Q: The target is YurZ, an alkylhydroperoxidase/carboxymuconolactone decarboxylase family protein from Micrococcales.

Target sequence: MDHSERLRRLVLDVQPEDPPCASATPVSLDARTRCLVRFAALVAVDASSPSVRHEIDHAVSEGASAEDIVDVLEAIGPLVGRAKVVTAAPRVAIALGVDLDLLGEY

Starting minibinder: SVAEKIFKLILKQIFLLFEEQGIDDLEEAKRDAKSIILSMPELTDSQKEKLIEGFYKMAEEIFAARNN

Computed backbone of the complex, before any changes:
């Protein structure tokens, strides 16, 4: 069906030039918050490490701090399951460029 | 620091996971936490050792507080 082909093509074209954070309205989340929500959702569905890293990079580019991202992990643990947060935390550390070797002296 | 937050987050979440599972034995908790941390492919051996040591210290303090 030509209609299905056109829809498929429109979806593909939108992905490369997607301006998702520019459409804020009175009840919309700001760009930073939307990225943090997307990050939380990716952790909840056990998304691949590259997908999680991409969303972390996106959130940081929109002004999220590393602390914001860690706070999201802590907040969602009771909801998504602590095992998923335990699995995600090392990946988050790598994505944020955090050096865990600097710990343990205290 | 963010590194310290992530370190503490990992240890806290593992401990709370064990509480949800009903693990109330210190040595079982230590053994299970070591297994979890050693299985983390993203971390170096040095980072794993620091996490394991940190978990042991935290768990010992928590169990000691419960025995008072």
């Amino acid at each position: 069906m030509d209609h299905s082909e056109r829809l498929r093509r429109l979806v593909l074209d939108v992905q490369p030039e997607d301006p998702p954070c520019a459409s804020a309205t009175p009840v919309s989340l700001d760009a930073r918050t939307r990225c943090l929500v997307r990050f939380a959702a990716l952790v909840a569905v056990d998304a691949s490490s590259p997908s999680v890293r991409h969303e972390i990079d996106h959130a940081v580019s929109e002004g999220a701090s590393a602390e914001d991202i860690v706070d999201v992990l802590e907040a969602i643990g009771p909801l998504v399951g602590r095992a998923k947060v335990v699995t995600a935390a090392p990946r988050v550390a790598i994505a944020l460029g955090v050096d865990l070797d600097l710990l343990g002296e205290y | 620091s963010v590194a310290e937050k992530i370190f503490k987050l990992i240890l806290k979440q593992i401990f709370l996971l064990f509480e949800e599972q009903g693990i109330d034995d210190l040595e079982e908790a230590k053994r299970d936490a070591k297994s979890i941390i050693l299985s983390m492919p993203e971390l170096t051996d040095s980072q794993k050792e620091k996490l394991i040591e940190g978990f042991y210290k935290m768990a010992e303090e928590i169990f000691a507080a419960r025995n008072n």

A: Every structure and outcome here comes from comparing computed models, not from measurement.

Q: The first mutant puts leucine in place of the binder's Phe7, methionine in place of Leu9 and tryptophan in place of Gln47. The originals touch target Leu103, Leu73/Glu74 and Leu100/Asp101, respectively. Is it fair to claim better predicted binding than the starting design, our template?

A: No, it is predicted to bind worse. Met9 adds target Val70 and Ala89, and Trp47 trades Asp101 for Val98. Leu7 only grazes the target, and salt bridges to its Asp71 and Glu74 vanish, perhaps outweighing the gains.

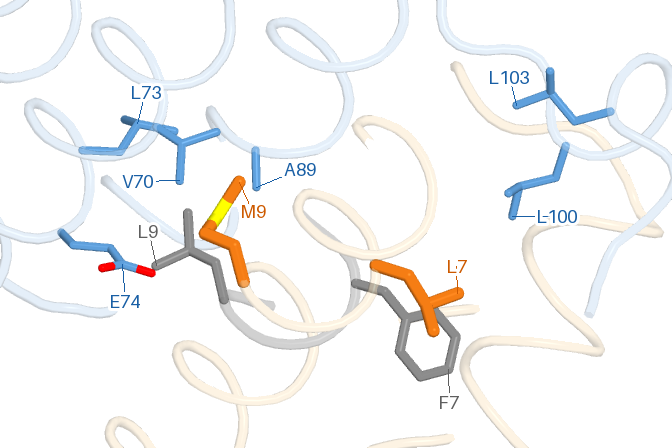
Binder Met9 and Leu7 near target Leu73, Glu74 and Leu103, with old side chains gray, new ones orange and target residues blue. Here and below, any dashes link polar atoms that lie close in one sampled model; the text follows the consensus of the predictions, so the two can differ.

Q: Next come valine in place of Leu16, tyrosine in place of Leu17 and tyrosine in place of Leu43. The first two leucines touch target Arg82, Leu17 also Ala83, and Leu43 meets Pro90. How does this stack up against the template?

A: Far behind in predicted binding. Tyr43 hydrogen-bonds to the backbone of target Val86, but Tyr17 loses Ala83 and hardly reaches Arg82. The rings may fit poorly where leucines sat.

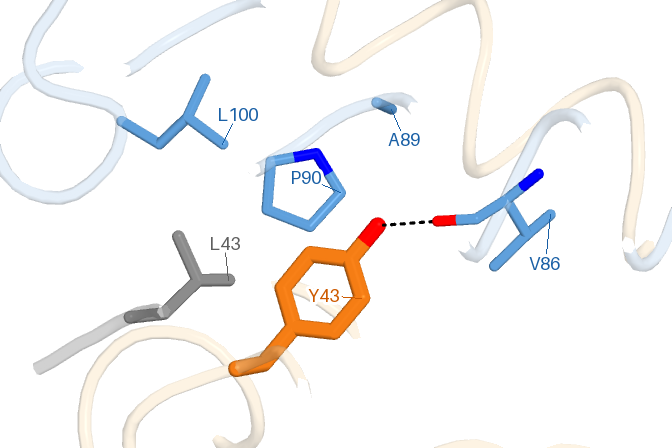
Binder Tyr43 with target Val86 and Pro90.

Q: Take leucine in place of Ile10, tyrosine in place of Leu43 and valine in place of Thr44. The originals touch target Ala89, Pro90 and, faintly, Asp101. What is the predicted effect?

A: Strongly negative, with no reliable placement on the target. Tyr43 recurs, making it a suspect, though it is never alone.

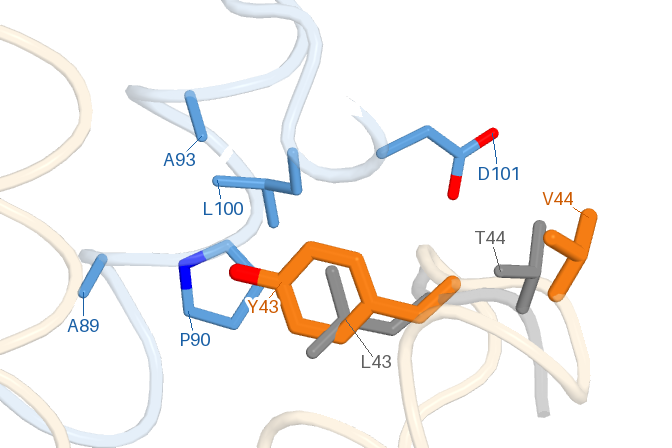
Binder Tyr43 and Val44 near target Pro90 and Asp101.

Q: Categorise phenylalanine in place of Leu43, leucine in place of Thr44 and lysine in place of Gln47. The old residues meet target Pro90, Asp101 (faintly) and Leu100/Asp101.

A: Affinity-reducing, by prediction. Phe43 adds target Ala93, Ile94 and Leu100, while binder Lys50 loses its hydrogen bond to Asp101's backbone. More hydrophobic contact need not mean a better fit.

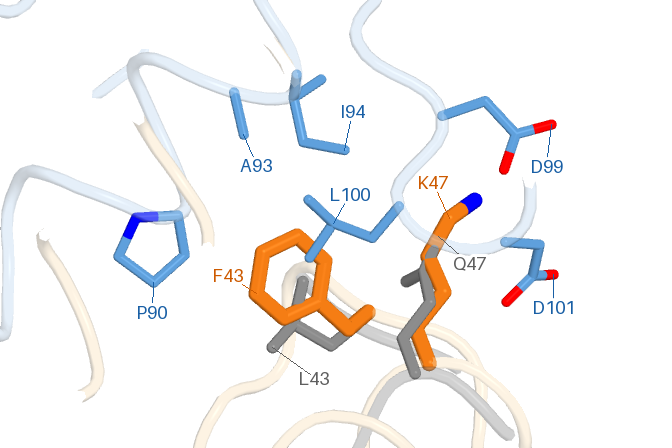
Binder Lys47 and Phe43 with target Pro90, Ile94, Leu100 and Asp101.

Q: Consider arginine in place of Met40, tryptophan in place of Glu42 and tyrosine in place of Lys50. Met40 touches target Pro90, Glu42 pairs with Arg91, and Lys50 bonds to the backbone of Asp101 and Leu103. I claim improved predicted binding. Agreed?

A: No, it is modelled as far worse. Arg40 hydrogen-bonds to target Thr87, but the Arg91 salt bridge and both backbone bonds disappear. Aromatic contact probably cannot replace those polar links.

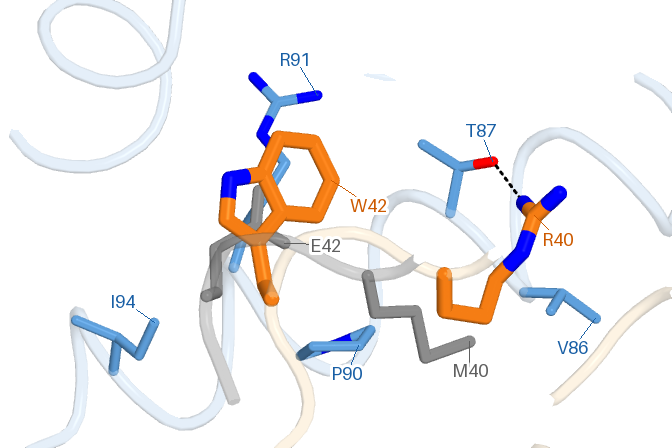
Binder Trp42 and Arg40 with target Thr87, Pro90 and Arg91.

Q: How do leucine in place of Glu4, phenylalanine in place of Leu9 and isoleucine in place of Leu16 compare with the template? The originals touch target Leu103, Leu73/Glu74 and Arg82.

A: They are ahead in predicted binding, and become the template. Leu4 and Ile16 keep the same partners, while Phe9 adds target Val70 and Ala89. Its ring plausibly fills that largely hydrophobic patch, though the three mutations share the credit.

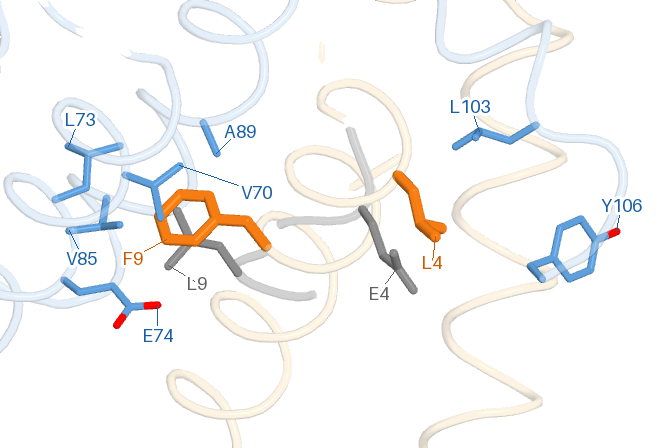
Binder Phe9 and Leu4 with target Val70, Leu73, Ala89 and Leu103.

Q: What is the effect of threonine in place of Val2, valine in place of Phe7 and glutamate in place of Gln47? Val2 touches target Ala66, Phe7 meets Leu100 and Leu103, and Gln47 touches Leu100 and hydrogen-bonds to Asp101.

A: Negative, the models suggest. Thr2 only skims the target, Val7 loses Leu100, and the Asp101 bond goes. These losses may add up.

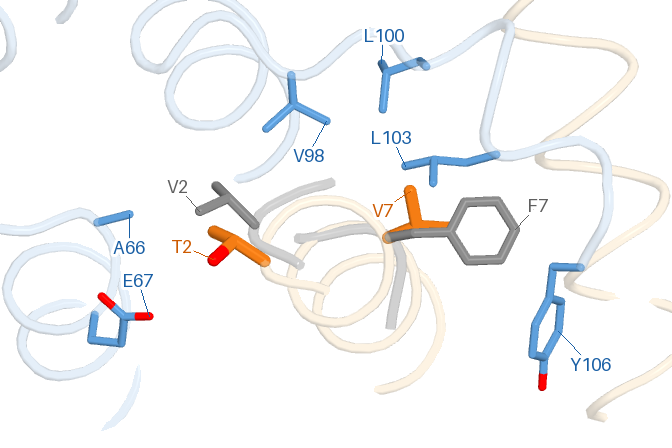
Binder Val7 and Thr2 near target Ala66, Leu100 and Leu103.

Q: Classify tyrosine in place of Phe9 with methionine in place of Leu43. Phe9 lies against target Val70, Leu73, Glu74 and Ala89, and Leu43 against Pro90.

A: Sharply affinity-reducing in the prediction, which finds no dependable binding position. Either the added hydroxyl or the more flexible methionine could be responsible.

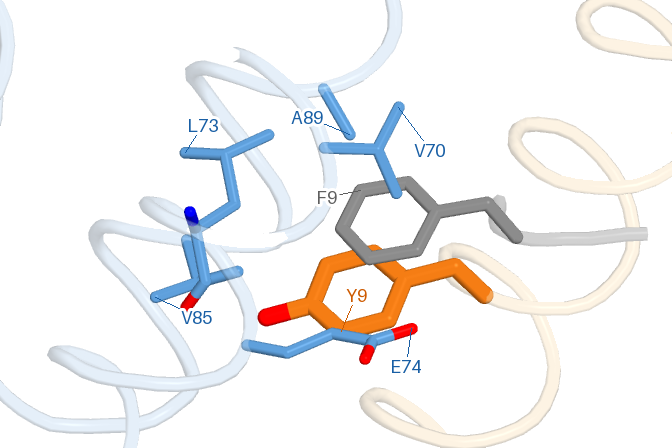
Binder Tyr9 among target Val70, Leu73, Glu74, Val85 and Ala89.

Q: Now valine in place of Phe7 and glutamate in place of Gln47 come with proline in place of Leu11. Phe7 touches target Leu100/Leu103, Gln47 meets Leu100/Asp101, and Leu11 has no steady partner. The claim is better predicted binding. Agree or disagree?

A: Agree, and this becomes the template. Val7 touches target Leu102 and Leu103, Glu47 adds Leu103, binder Lys8 reaches Tyr106, and Lys50 pairs with Asp101. Pro11 has no steady contact, yet the same two mutations fared worse with Thr2 instead. Proline may reshape the first helix, helping the target's tail settle against the binder.

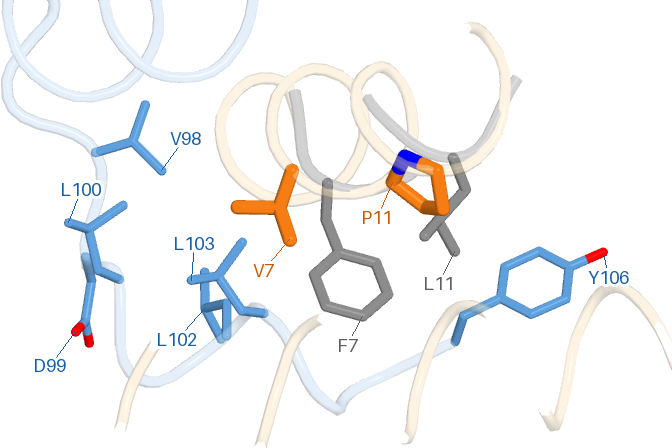
Binder Val7 and Pro11 near target Leu102, Leu103 and Tyr106.

Q: Where do serine in place of Gln13, arginine in place of Lys50 and valine in place of Leu51 stand? Gln13 hydrogen-bonds to target Arg82, Lys50 pairs with Asp101, and Leu51 touches Leu103.

A: Far behind the template in predicted binding. Arg50 keeps the salt bridge, but Ser13 loses the Arg82 bond, probably being too short. Binder Lys8 and Met58 also let go of target Tyr106.

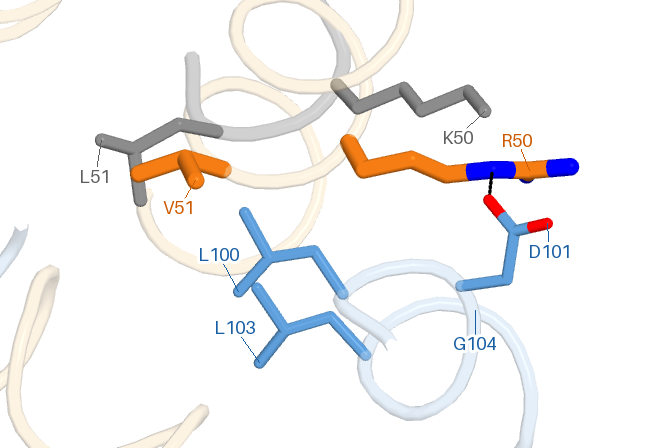
Binder Arg50 and Val51 with target Asp101 and Leu103.

Q: What about asparagine in place of Ala3, methionine in place of Gln13 and arginine in place of Glu42? Ala3 brushes target Val98 and Leu102, Gln13 bonds to Arg82, and Glu42 to Ser49 and Arg91.

A: The predicted effect is strongly negative, and the binder's position is uncertain. Methionine cannot reproduce glutamine's hydrogen bond, and Arg42 would likely repel target Arg91.

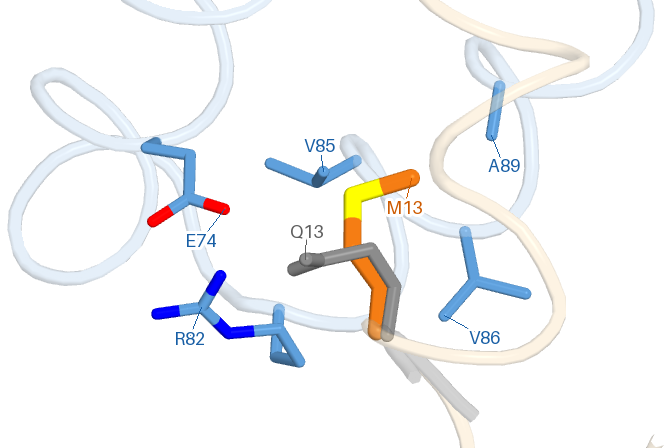
Binder Met13, overlaid on the template's pose, near target Arg82 and Val85.

Q: Categorise threonine in place of Val2 with arginine in place of Asp32. Val2 skims target Ala66, and Asp32 has no lasting contact.

A: About affinity-neutral in the models, so the template stays. Thr2 hydrogen-bonds to target Glu67, while Arg32 finds no steady partner. A bond at the interface's edge may add little, since water competes for it.

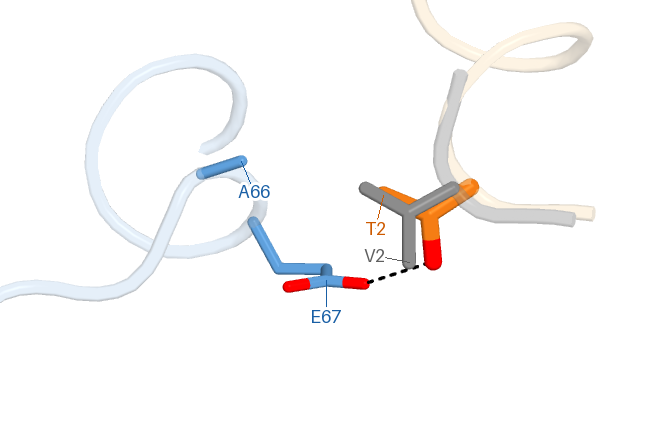
Binder Thr2 beside target Ala66 and Glu67.

Q: Take methionine in place of Leu4, glutamine in place of Ile10 and phenylalanine in place of Leu17. The originals touch target Glu105, Ala89/Pro90 and Arg82/Ala83/Val86. Would you agree that predicted binding improves?

A: No, it is predicted to be far worse, with no trustworthy docking. Polar Gln10 would face a nonpolar patch, and a ring at 17 may again fit poorly.

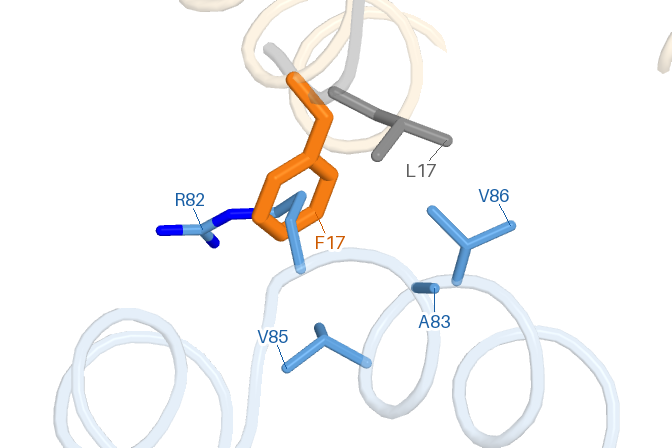
Binder Phe17, overlaid on the template's pose, near target Arg82, Ala83 and Val86.

Q: How do methionine in place of Leu43, glutamate in place of Lys50 and serine in place of Lys57 stack up? The old residues meet target Pro90, Asp101/Leu103 and Tyr106.

A: Far behind in predicted binding, without a settled arrangement. Glu50 would turn the salt bridge with target Asp101 into repulsion, though the other mutations may contribute.

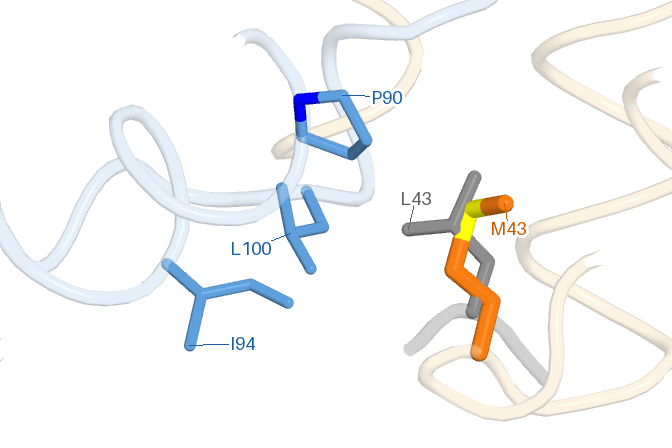
Binder Met43, overlaid on the template's pose, near target Pro90, Ile94 and Leu100.

Q: What is the effect of asparagine in place of Lys5, tyrosine in place of Phe9 and serine in place of Glu20? Lys5 grazes target Glu67, Phe9 covers the patch around Leu73, and Glu20 pairs with Arg82.

A: Strongly negative by prediction, and the models cannot place the binder reliably. Serine cannot form the salt bridge, and Tyr9 is again a suspect.

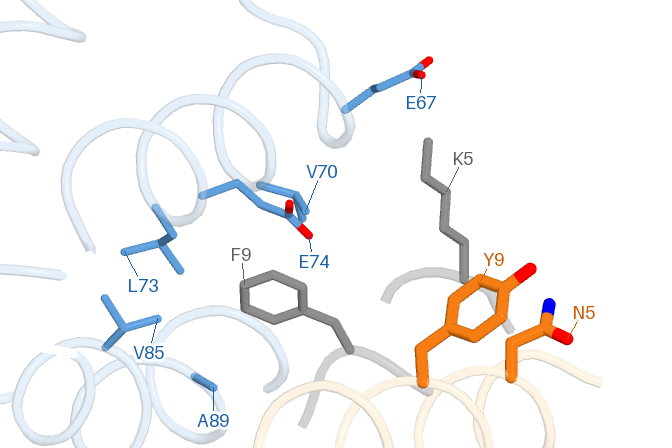
Binder Tyr9 and Asn5, overlaid on the template's pose, near target Glu67, Val70 and Leu73.

Q: Classify tyrosine in place of Phe9 with glutamine in place of Glu61. Phe9 touches target Val70, Leu73, Glu74, Val85 and Ala89, while Glu61 brushes Tyr106.

A: Strongly affinity-reducing, as computed. Tyr9 keeps the same neighbours, but binder Lys12 loses its salt bridge to target Glu74, and Glu42 its bond to Ser49. With Gln61 so peripheral, the likelier cause is the cost of burying tyrosine's hydroxyl.

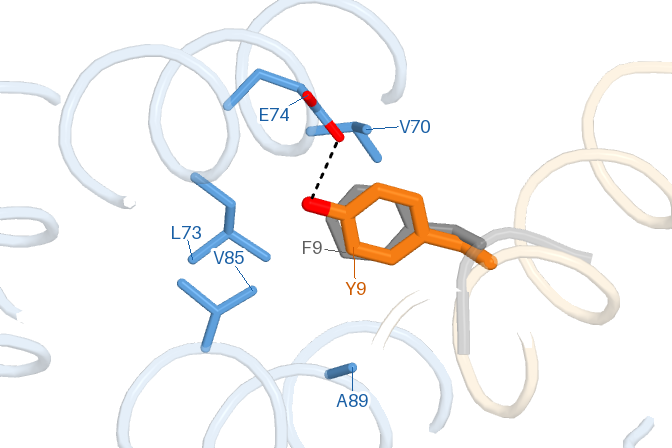
Binder Tyr9 against target Val70, Leu73, Glu74, Val85 and Ala89.

Q: Consider phenylalanine in place of Val7, leucine in place of Phe9 and leucine in place of Ile16. The current residues touch target Leu102/Leu103, the Leu73 patch and Arg82. I claim better predicted binding. Agreed?

A: No, these reversions are modelled as far worse. Leu9 retains only target Val70 and Ala89. With Phe7 back, binder Lys8 and Lys57 lose Tyr106, and Lys50 its salt bridge. This backbone seems to prefer a small residue at 7 and a ring at 9.

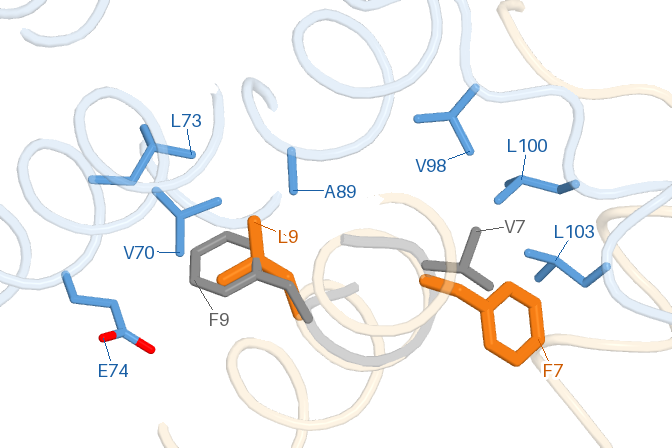
Binder Leu9 and Phe7 with target Val70, Ala89, Leu100 and Leu103.

Q: How do valine in place of Ile10, methionine in place of Gln13 and methionine in place of Leu43 compare? The originals meet target Ala89/Pro90, Arg82/Val85 and Pro90.

A: Far behind in predicted binding, with no convincing complex. The Arg82 hydrogen bond would go, and both hydrophobic mutations could loosen the fit around target Pro90.

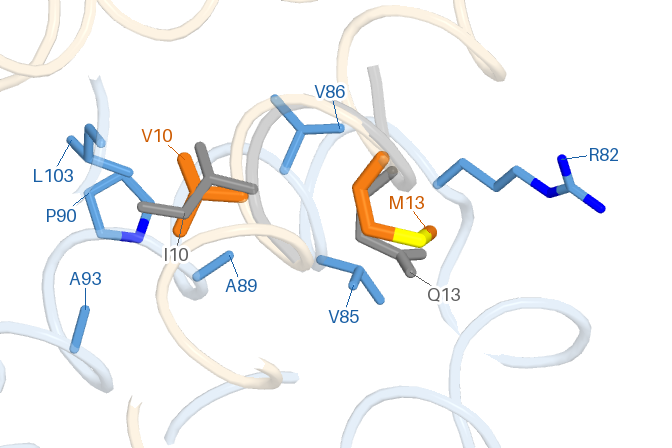
Binder Met13 and Val10 near target Arg82, Val85, Ala89 and Pro90.

Q: What is the effect of aspartate in place of Ala3 and aspartate in place of Glu42? Ala3 grazes target Val98 and Leu102, while Glu42 bonds to Ser49, pairs with Arg91 and touches Ile94.

A: Positive in the prediction, so both are kept. Asp42 retains the two polar links but leaves Ile94, Asp3 rests against Val98, and binder Lys57 bonds to the backbone of target Gly104. A shorter acid may hold Arg91 with less flexibility, and aspartate often stabilises the start of a helix, but neither mutation is isolated.

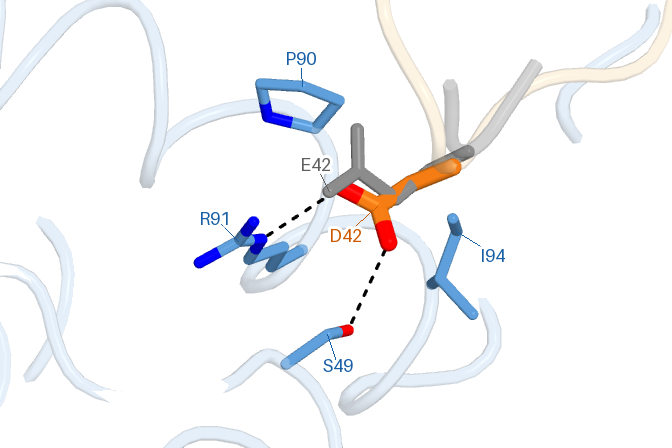
Binder Asp42 with target Ser49 and Arg91.

Q: Which design is best overall?

A: That last mutant, predicted to bind far better than the start, with a confidently modelled interface. It carries Asp3, Leu4, Val7, Phe9, Pro11, Ile16, Asp42 and Glu47.

Final sequence: SVDLKIVKFIPKQIFILFEEQGIDDLEEAKRDAKSIILSMPDLTDSEKEKLIEGFYKMAEEIFAARNN

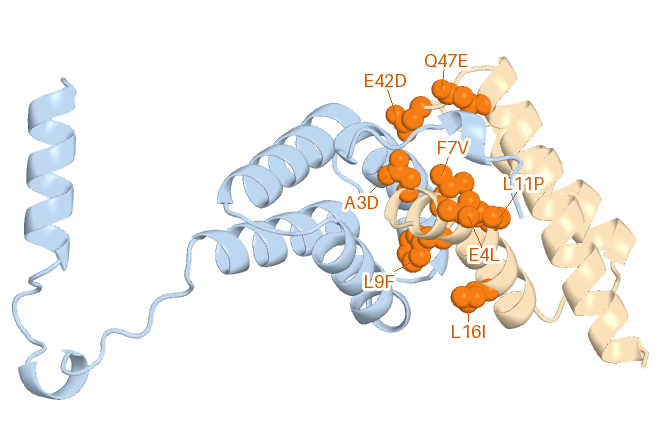
The final complex, with the target pale blue, the binder pale orange and side chains that differ from the start as orange spheres.

Q: What does this target want from a binder?

A: The predictions favor a closely fitted hydrophobic face: binder Phe9 against target Val70, Leu73, Val85 and Ala89, Ile10 and Leu43 against Pro90, and Leu17 against Ala83 and Val86. Small Val7, together with Pro11, suits the target's tail around Leu102 and Leu103, while binder Lys8, Lys57 and Met58 meet its Tyr106.

Around that face, they favor matched polar partners: binder Lys12 for target Glu74, Gln13 and Glu20 for Arg82, a short acid at 42 for Ser49 and Arg91, and Lys50 for Asp101.

They disfavor tyrosine at 9, rings at 17, reversed charges at 42 or 50, and every replacement tried for Ile10, Gln13 or Leu43. Because mutations always came in groups, these preferences remain inferences.